A binder at this site on a DEAD/DEAH box helicase from Pseudomonadota faces a mixed surface: aliphatic and aromatic side chains, spread over helix, strands and loops, lie among polar groups that are costly to bury without a partner. The binder here is a nanobody. All structures and all changes in binding come from computation, not experiment.

Target sequence: MNLQRLDTLLQQYPSQGLIFLGDFLHAPESRTPETHAQLLAWRRRHRLLEITLIRGNHDRRAGDPPVELGITVVPEPLLLGPFALQHEPEPHPTHHVLAGHLHPAFRLHGRGRQSLRLPCFCIGERVSLLPAFGSFTGMMDISAGVAQRLYVTGQGSVWQVR

Starting nanobody: QVQLVESGGGLVQAGGSLRLSCAASGFIFSSSIMWWYRQAPGKEREWVAAIILGSGSTWYADSVKGRFTISRDNAKNTVYLQMNSLKPEDTAVYYCNVLQFPGPGLLADYWGQGTQVTVSA

The predicted pose of the binder on its target:
């Protein structure tokens, strides 16, 4: 669970509201009593923060966060001006999609033919893909030709590859 | 800490023009979306224009399309709203907003304090 990383980001980028595009409680093992207690403690430290989770069309309500966390859960799409915020990377007829379901990645090659897998942010013509937050359960390699512009995030930096 | 400061509001006659500025301080990712919203008295806040800072892609609400132009100066961390052919119904407090992606799968937004625009008949 990446609560410490989230706290570091919130210290660096204080905010009144957070919107999760899926993956907040990603797997059954993330719903243990220990994880629940950690989430409650975290929520108490941030009790004024408005949190919204966008539930994907494949997800059921039984997978929603516990109500004690005070997280507003909405089905996709959440329309925000010209954008559609979705868990799934499906095009929308009238809105530019921001989706968080896929784990886009770009490999950086180092010495000795070793490579690093880094989360990336892919801006496409109709759909933009956001890297998943939390544990990495699988990564899809996306060539640089799939998006108009790629941003590879690492260690608090954003790099433009294309 | 991200802070947004709007400026350039004022009183203008119908048909006139104004240019609003939103200066951002703090760390802003080039993938961030910056917005102009407005709120007229007694109405809900509505979006007006949006820009993705890195790509320069823009969107406009139908009520302002063709009259307003959003633009950016990334070197100054500043976004502009050029408002032409102003109408009395454009009277509102105009707010700058940045929607950031501070981590994978996470969005966070920040608001400025607003600048008043008044368009007289």
């Amino acid at each position: 669970m990446n609560l410490q990383r989230l706290d570091t980001l919130l210290q660096q980028y204080p905010s009144q509201g957070l919107i999760f595009l899926g993956d907040f409680l990603h797997a059954p093992e993330s719903r243990t009593p220990e994880t629940h207690a950690q989430l409650l403690a975290w929520r108490r430290r941030h009790r004024l923060l408005e949190i919204t989770l966008i539930r994907g069309n494949h997800d059921r309500r039984a997978g929603d966060p516990p109500v004690e966390l005070g997280i507003t859960v909405v089905p996709e799409p959440l329309l925000l001006g010209p954008f559609a915020l979705q868990h799934e990377p499906e095009p929308h007829p009238t809105h530019h999609v921001l989706a968080g379901h896929l784990h886009p990645a770009f490999r950086l090659h180092g010495r000795g033919r070793q490579s690093l897998r880094l989360p990336c942010f892919c801006i496409g013509e109709r759909v933009s893909l956001l890297p998943a937050f939390g544990s990495f359960t699988g990564m899809m390699d996306i060539s640089a030709g799939v998006a108009q512009r790629l941003y590879v995030t690492g260690q608090g930096s954003v790099w433009q590859v294309r | 800490q991200v802070q947004l400061v709007e400026s350039g509001g004022g009183l203008v006659q119908a048909g006139g023009s104004l240019r609003l500025s939103c200066a951002a301080s703090g760390f802003i990712f080039s993938s961030s979306i910056m917005w102009w919203y407005r709120q007229a008295p007694g109405k809900e806040r509505e979006w007006v224009a949006a820009i993705i800072l890195g790509s320069g892609s823009t969107w406009y609400a139908d009520s302002v399309k063709g009259r307003f132009t959003i633009s950016r100066d990334n070197a100054k961390n500043t976004v502009y709203l050029q408002m032409n052919s102003l109408k009395p119904e454009d009277t509102a407090v105009y707010y700058c907003n940045v929607l950031q992606f501070p981590g994978p799968g996470l969005l966070a937004d920040y608001w400025g304090q607003g600048t008043q625009v008044t368009v007289s008949a």

Numbering runs sequentially along each chain and follows no antibody scheme. At the start, the nanobody's CDR3 forms backbone hydrogen bonds with target Ile19, Pro131 and Phe133, while its Trp35, Trp47 and Trp59 gather around target Pro82. Each trial is compared with the working design, the best obtained up to that point.

Trial 1 changes Ser57 to Arg in CDR2 and Gly103 to Phe in CDR3. The predicted hold on the target is tighter. Ser57 has no consistent partner, whereas the longer arginine hydrogen-bonds to the backbone of target Gly124 and Glu125. Gly103 only grazes target Leu9, whereas the phenyl ring rests against both Leu9 and Arg5. The pose also shifts, and binder Asp109 gains backbone hydrogen bonds with target Gln16 and Gly17. Any of these features could contribute, so neither replacement can take sole credit. Both enter the working design.

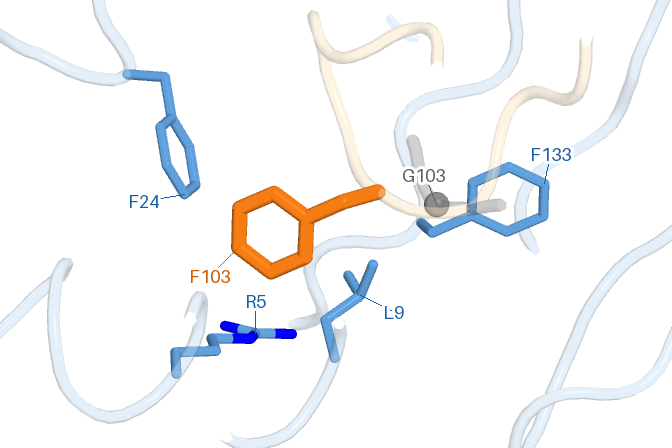
Gly103 to Phe near target Arg5, Leu9, Phe24 and Phe133, with the old side chain gray, the new one orange and target residues blue. Each close-up shows one of several predicted models, with close polar atoms joined by dashes; only those that persist from model to model count as bonds in the text.

In trial 2, upon replacement of Pro104 with Lys and Ala108 with Leu, both in CDR3, the complex is predicted to form more readily. Proline contacts target Ala132; lysine keeps that contact and also lies along target His103, donating a hydrogen bond to it. Ala108 skims target Ser15, Gly17 and Leu18, whereas leucine settles against the ring of target Tyr13. The added polar and nonpolar contacts plausibly outweigh small losses nearby, including the contact of binder Pro102 with target Leu9. Both replacements are carried forward.

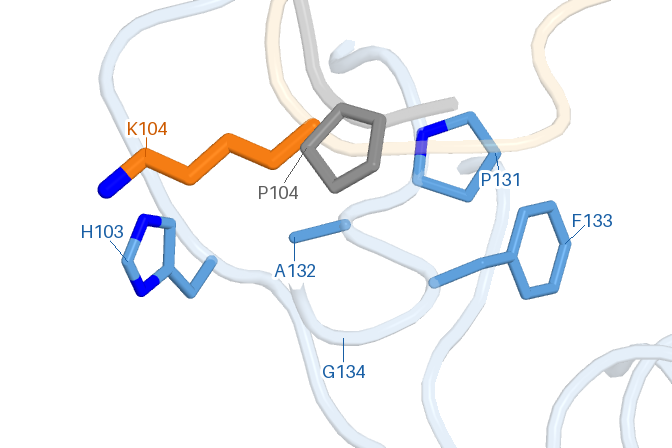
Pro104 to Lys, with target His103, Pro131, Ala132 and Phe133.

In trial 3, changing Ser31 to Ile in CDR1 and Arg57 to His in CDR2 appears to have little effect on predicted binding. Isoleucine retains the serine's contact with target Phe121 and extends to Leu150. Histidine gives up the arginine's hydrogen bonds to target Gly124 and Glu125 and leans on Ile123 instead. New packing may offset lost hydrogen bonding, or both changes may be minor. The working design is unchanged.

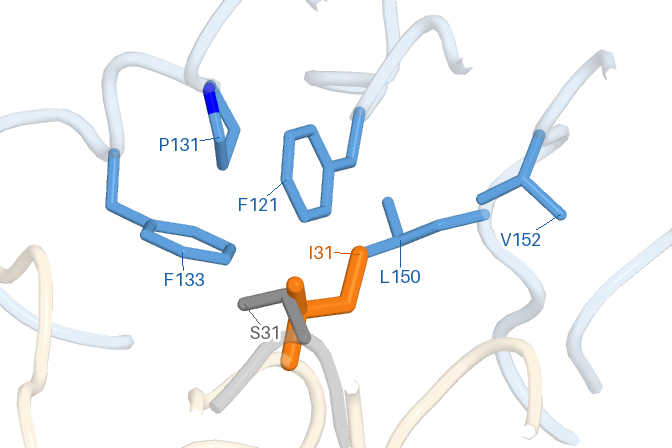
Ser31 to Ile, with target Phe121, Phe133, Leu150 and Val152.

Trial 4 changes Phe103 to Ala and Leu108 to Ala in CDR3. The predicted hold is far looser, and no reliable binding mode emerges. In the working design, Phe103 contacts target Leu9 and Met139, and Leu108 contacts Tyr13; methyl groups would cover much less of this surface. Yet the starting design binds in the model with Gly103 and Ala108, so lost bulk is an incomplete explanation, and the effect may depend on neighbors such as binder Lys104. Neither replacement is kept.

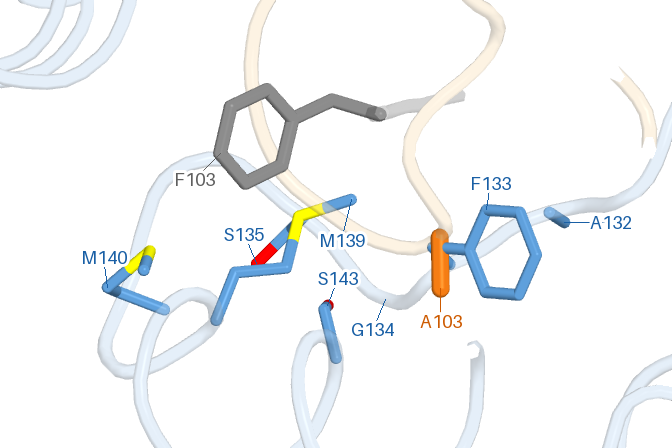
Phe103 to Ala, overlaid on the earlier design's pose, with target Phe133, Gly134, Met139 and Met140.

In trial 5, upon replacement of Ile33 with Tyr in CDR1 and Arg57 with Met in CDR2, the complex is predicted to form less readily. Tyrosine extends the contact at position 33 from target Phe83 to Leu98 and Phe121. Methionine cannot donate the arginine's hydrogen bonds and only brushes target His96 and the Ile123 to Glu125 stretch. Histidine also loses those bonds in trial 3 without a net penalty, so the cause may be methionine's lack of compensating packing, or a poor fit of the bulkier tyrosine. The pair is set aside.

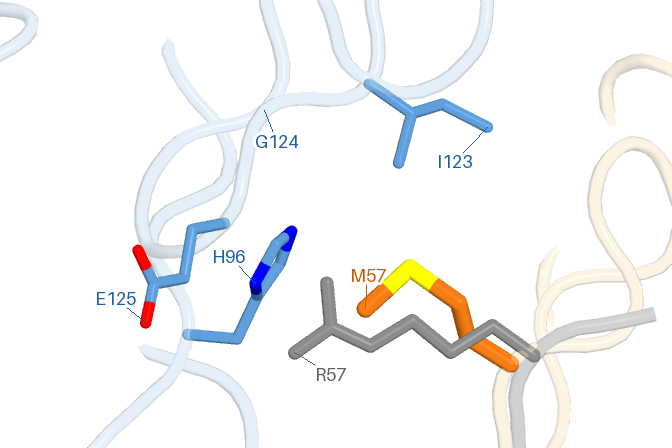
Arg57 to Met, with target His96, Ile123, Gly124 and Glu125.

In trial 6, changing Phe103 to Leu and Leu107 to Ala in CDR3 appears to leave predicted binding about the same. Leu103 still reaches target Leu9, though not Met139. Ala107 loses the side-chain contacts with target Ile19 and Leu85 but preserves the backbone hydrogen bond to Ile19. Small gains elsewhere, including a hydrogen bond between binder Ser55 and target Tyr151, may compensate. The result suggests that position 103 need not be aromatic and that the backbone at 107 matters more than its bulk. The working design stands.

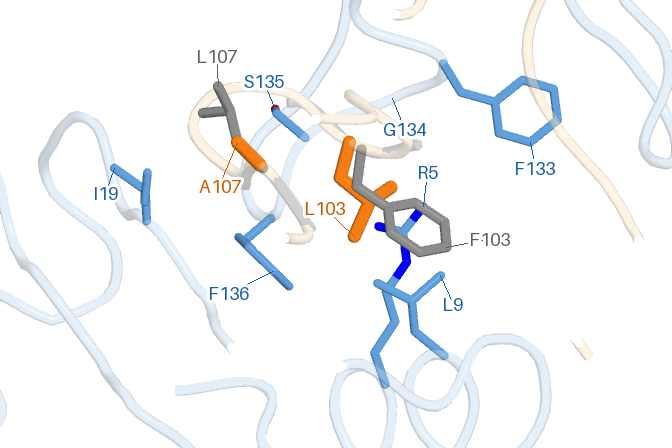
Phe103 to Leu and Leu107 to Ala, with target Arg5, Leu9, Ile19 and Phe133.

Trial 7 changes Leu106 to Gln and Leu107 to Val in CDR3. The modelled hold is much looser, and the nanobody cannot be placed with confidence. Leu106 normally sits among target Leu9, Leu18 and Phe20, a nonpolar group of side chains poorly suited to a glutamine amide. Because alanine is tolerated at 107, smaller size alone is unlikely to count against valine, although its branching next to the backbone might. Burial of the amide is a reasonable but unisolated explanation. Both leucines stay.

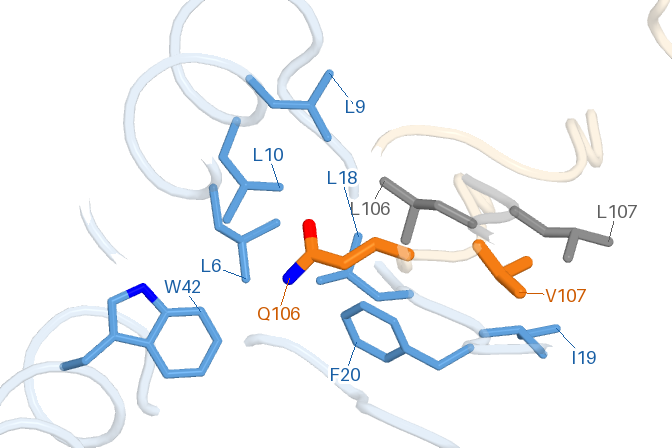
Leu106 to Gln and Leu107 to Val, overlaid on the earlier design's pose, with target Leu9, Leu18, Ile19 and Phe20.

In trial 8, upon replacement of Phe101 with His and Gly105 with Lys in CDR3, the complex is predicted to form far less readily, with no dependable structure. Phe101 lies against target Phe121 and Leu130, where histidine would offer a smaller, more polar ring. Gly105 makes a backbone hydrogen bond with target Leu21, and so close an approach may leave no room for a long, charged side chain. Either change could be responsible, and neither is adopted.

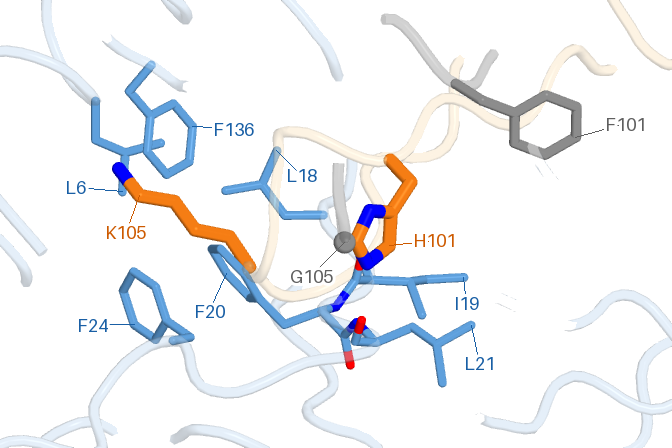
Phe101 to His and Gly105 to Lys, overlaid on the earlier design's pose, with target Ile19, Phe20, Leu21 and Phe24.

In trial 9, changing Phe101 to Gly and Phe103 to Tyr in CDR3 appears to impair predicted binding severely, leaving the binding mode unresolved. Glycine removes the ring that covers target Phe121 and Leu130, while tyrosine brings a hydroxyl toward the surface around target Leu9 and Met139. Together with trial 8, this suggests a need for a large hydrophobic residue at 101, although that position is never changed alone. Both phenylalanines are retained.

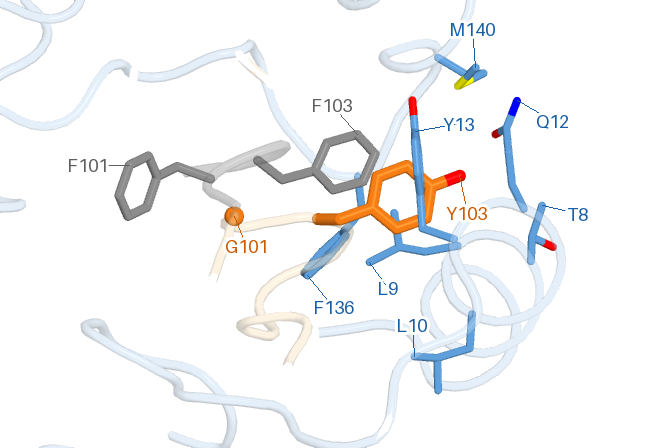
Phe101 to Gly and Phe103 to Tyr, overlaid on the earlier design's pose, with target Leu9, Tyr13, Phe136 and Met140.

Trial 10 changes Ala50 to Phe in CDR2 and Leu99 to Ile in CDR3. The predicted hold is far looser, and no convincing complex is obtained. Ala50 already touches target Phe83 with only a methyl group, so a phenyl ring would probably crowd the interface. Leu99 has just glancing contact with target Ile19 and Leu80, though isoleucine could alter the base of the loop. The working design keeps its original residues here.

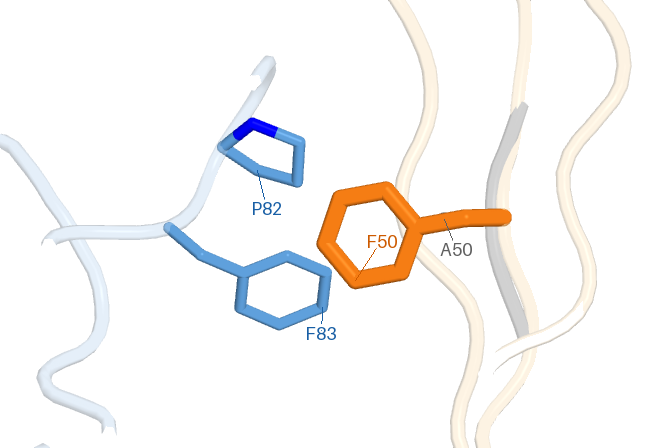
Ala50 to Phe, overlaid on the earlier design's pose, with target Pro82 and Phe83.

In trial 11, upon replacement of Ile33 with Val in CDR1, the complex is predicted to form about as readily. Both branched side chains contact target Phe83, so the extra carbon of isoleucine seems dispensable. With no advantage to valine, Ile33 remains.

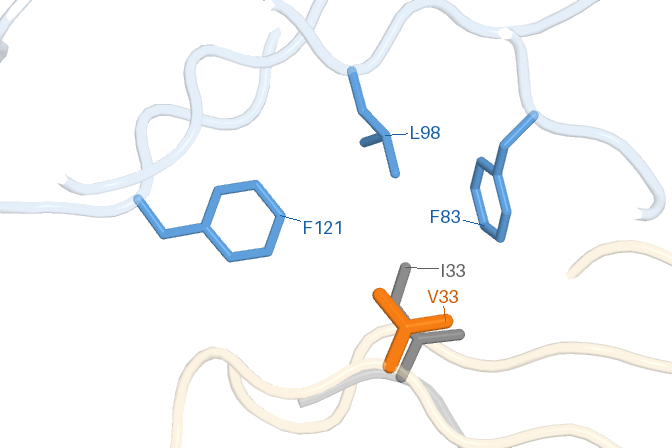
Ile33 to Val, with target Phe83, Leu98 and Phe121.

In trial 12, changing Leu107 to Ile and Leu108 to Lys in CDR3 appears to impair predicted binding greatly, and no trustworthy placement is found. Isoleucine, like valine in trial 7, branches beside the backbone that hydrogen-bonds to target Ile19, and may fit poorly there. Lysine puts a charge where leucine meets target Tyr13. Since alanine occupies each position in other well-defined complexes, shape or charge is a likelier cause than lost leucine contacts. The pair is not carried forward.

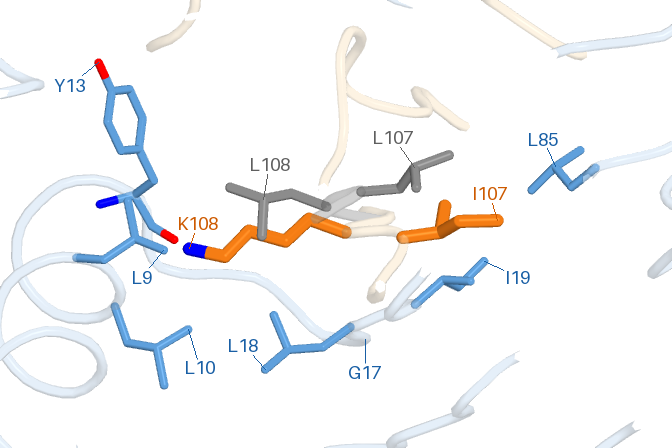
Leu107 to Ile and Leu108 to Lys, overlaid on the earlier design's pose, with target Tyr13, Leu18, Ile19 and Leu85.

Trial 13 changes Phe103 to Leu and Leu106 to Tyr in CDR3. The computed hold is much looser, with no credible arrangement of the two proteins. Leu103 is tolerated in trial 6, which directs suspicion to Tyr106. Its rigid ring and hydroxyl may not fit the space that leucine fills among target Leu9, Leu18 and Phe20. The working design is unaltered.

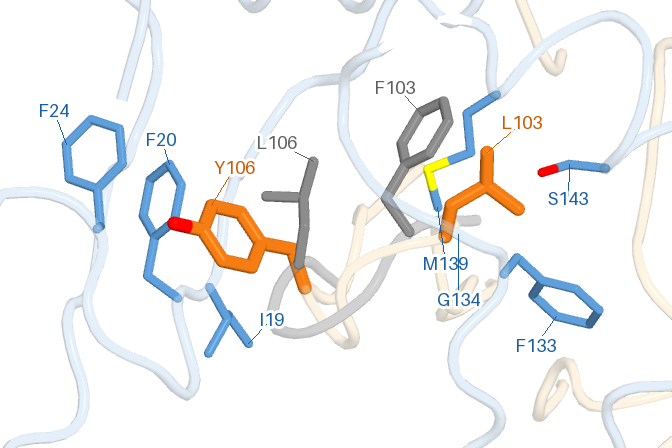
Phe103 to Leu and Leu106 to Tyr, overlaid on the earlier design's pose, with target Ile19, Phe20, Phe24 and Met139.

In trial 14, upon replacement of Trp59 with Tyr in CDR2, the complex is predicted to form far less readily. The indole spans target Pro82, Phe83 and His96, whereas the smaller phenol misses His96. Neighbors rearrange as well: binder Ala50 loses target Phe83, and binder Ile52 trades target Ile123 for Phe83. This single replacement suggests that the broad indole helps seat CDR2, though the modest contact changes do not fully explain so large a penalty. Trp59 is kept.

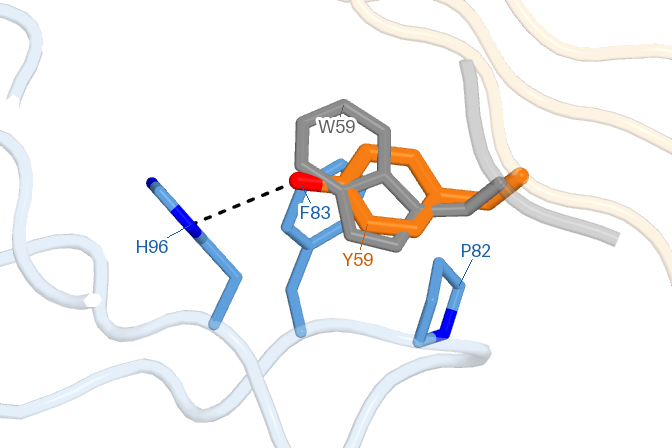
Trp59 to Tyr, with target Pro82, Phe83 and His96.

In trial 15, changing Gly54 to Ser in CDR2 appears to have no appreciable effect on predicted binding. Glycine has no persistent contact in the working design, and serine adds one with target Tyr151. Elsewhere, binder Ile33 gains target Leu98 and binder Leu107 loses its packing against Ile19. There seems to be room for a small side chain but little reward for it, and Gly54 stays.

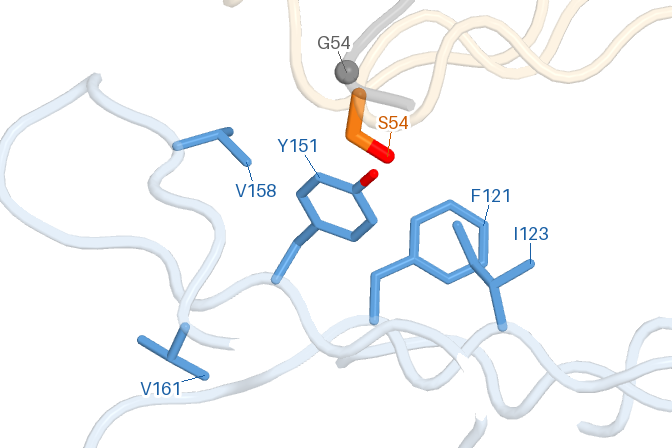
Gly54 to Ser, with target Phe121, Ile123, Tyr151 and Val158.

Trial 16 changes Asp109 to Leu in CDR3. The predicted hold is tighter. Both residues make backbone hydrogen bonds with target Gln16 and Gly17 and lie against Gly17, so the local contacts do not explain the gain. One possibility is that leucine avoids the cost of partly burying a carboxylate that has no salt-bridge partner. Farther away, binder Ile33, Arg57 and Leu99 gain packing with target Leu98, Glu125 and Leu80, respectively, while binder Trp35 loses target Phe83. Leu109 joins the working design.

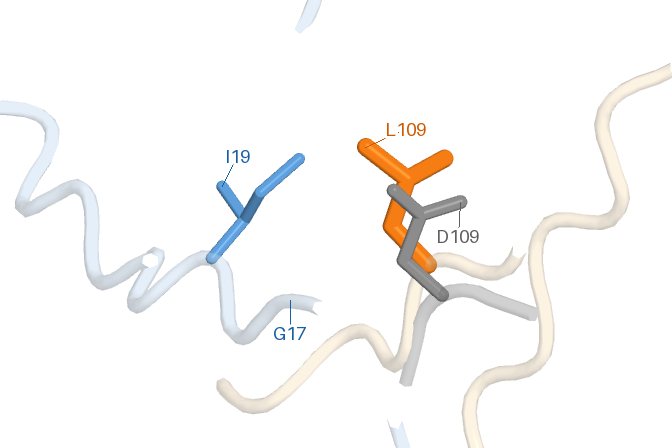
Asp109 to Leu, with target Gly17 and Ile19.

The best design overall thus combines Ser57 to Arg, Gly103 to Phe, Pro104 to Lys, Ala108 to Leu and Asp109 to Leu. It is predicted to bind far better than the starting nanobody, and its interface is modelled with confidence.

Final nanobody: QVQLVESGGGLVQAGGSLRLSCAASGFIFSSSIMWWYRQAPGKEREWVAAIILGSGRTWYADSVKGRFTISRDNAKNTVYLQMNSLKPEDTAVYYCNVLQFPFKGLLLLYWGQGTQVTVSA

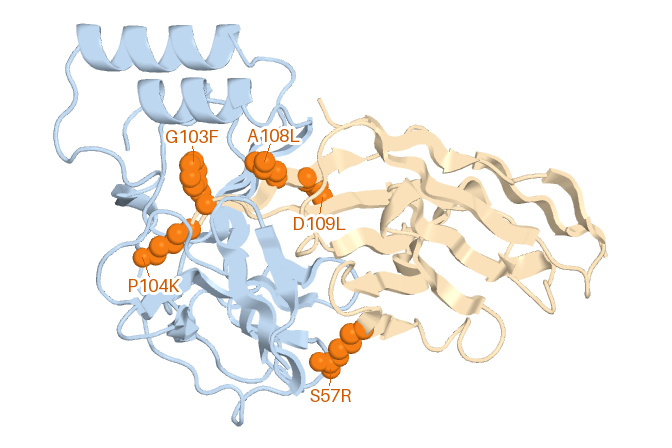
The whole final complex, with the target pale blue, the binder pale orange and the side chains that differ from the start as orange spheres.

The predictions favor a CDR3 that pairs with the target's backbone from Gln16 to Leu21 through binder positions 105, 107, 109 and 111. Around this pairing they favor hydrophobic side chains: Phe101 against target Phe121 and Leu130, Phe or Leu at 103 against Leu9, Leu106 among Leu9, Leu18 and Phe20, and Leu108 against Tyr13. Leucine is preferred to aspartate at 109. Around target Pro82 and Phe83, they favor tryptophan at binder position 59, a small residue at 50 and isoleucine or valine at 33. Long hydrogen-bond donors suit binder positions 57 and 104, reaching the target's Gly124 and Glu125 backbone and its His103, although each enters with a second replacement.

The clearest change to avoid is Trp59 to Tyr. On the weaker evidence of paired replacements, the predictions also disfavor bulk at binder positions 50 and 105, a smaller or more polar residue at 101, a polar or aromatic one at 106, branching next to the backbone at 107 and lysine at 108.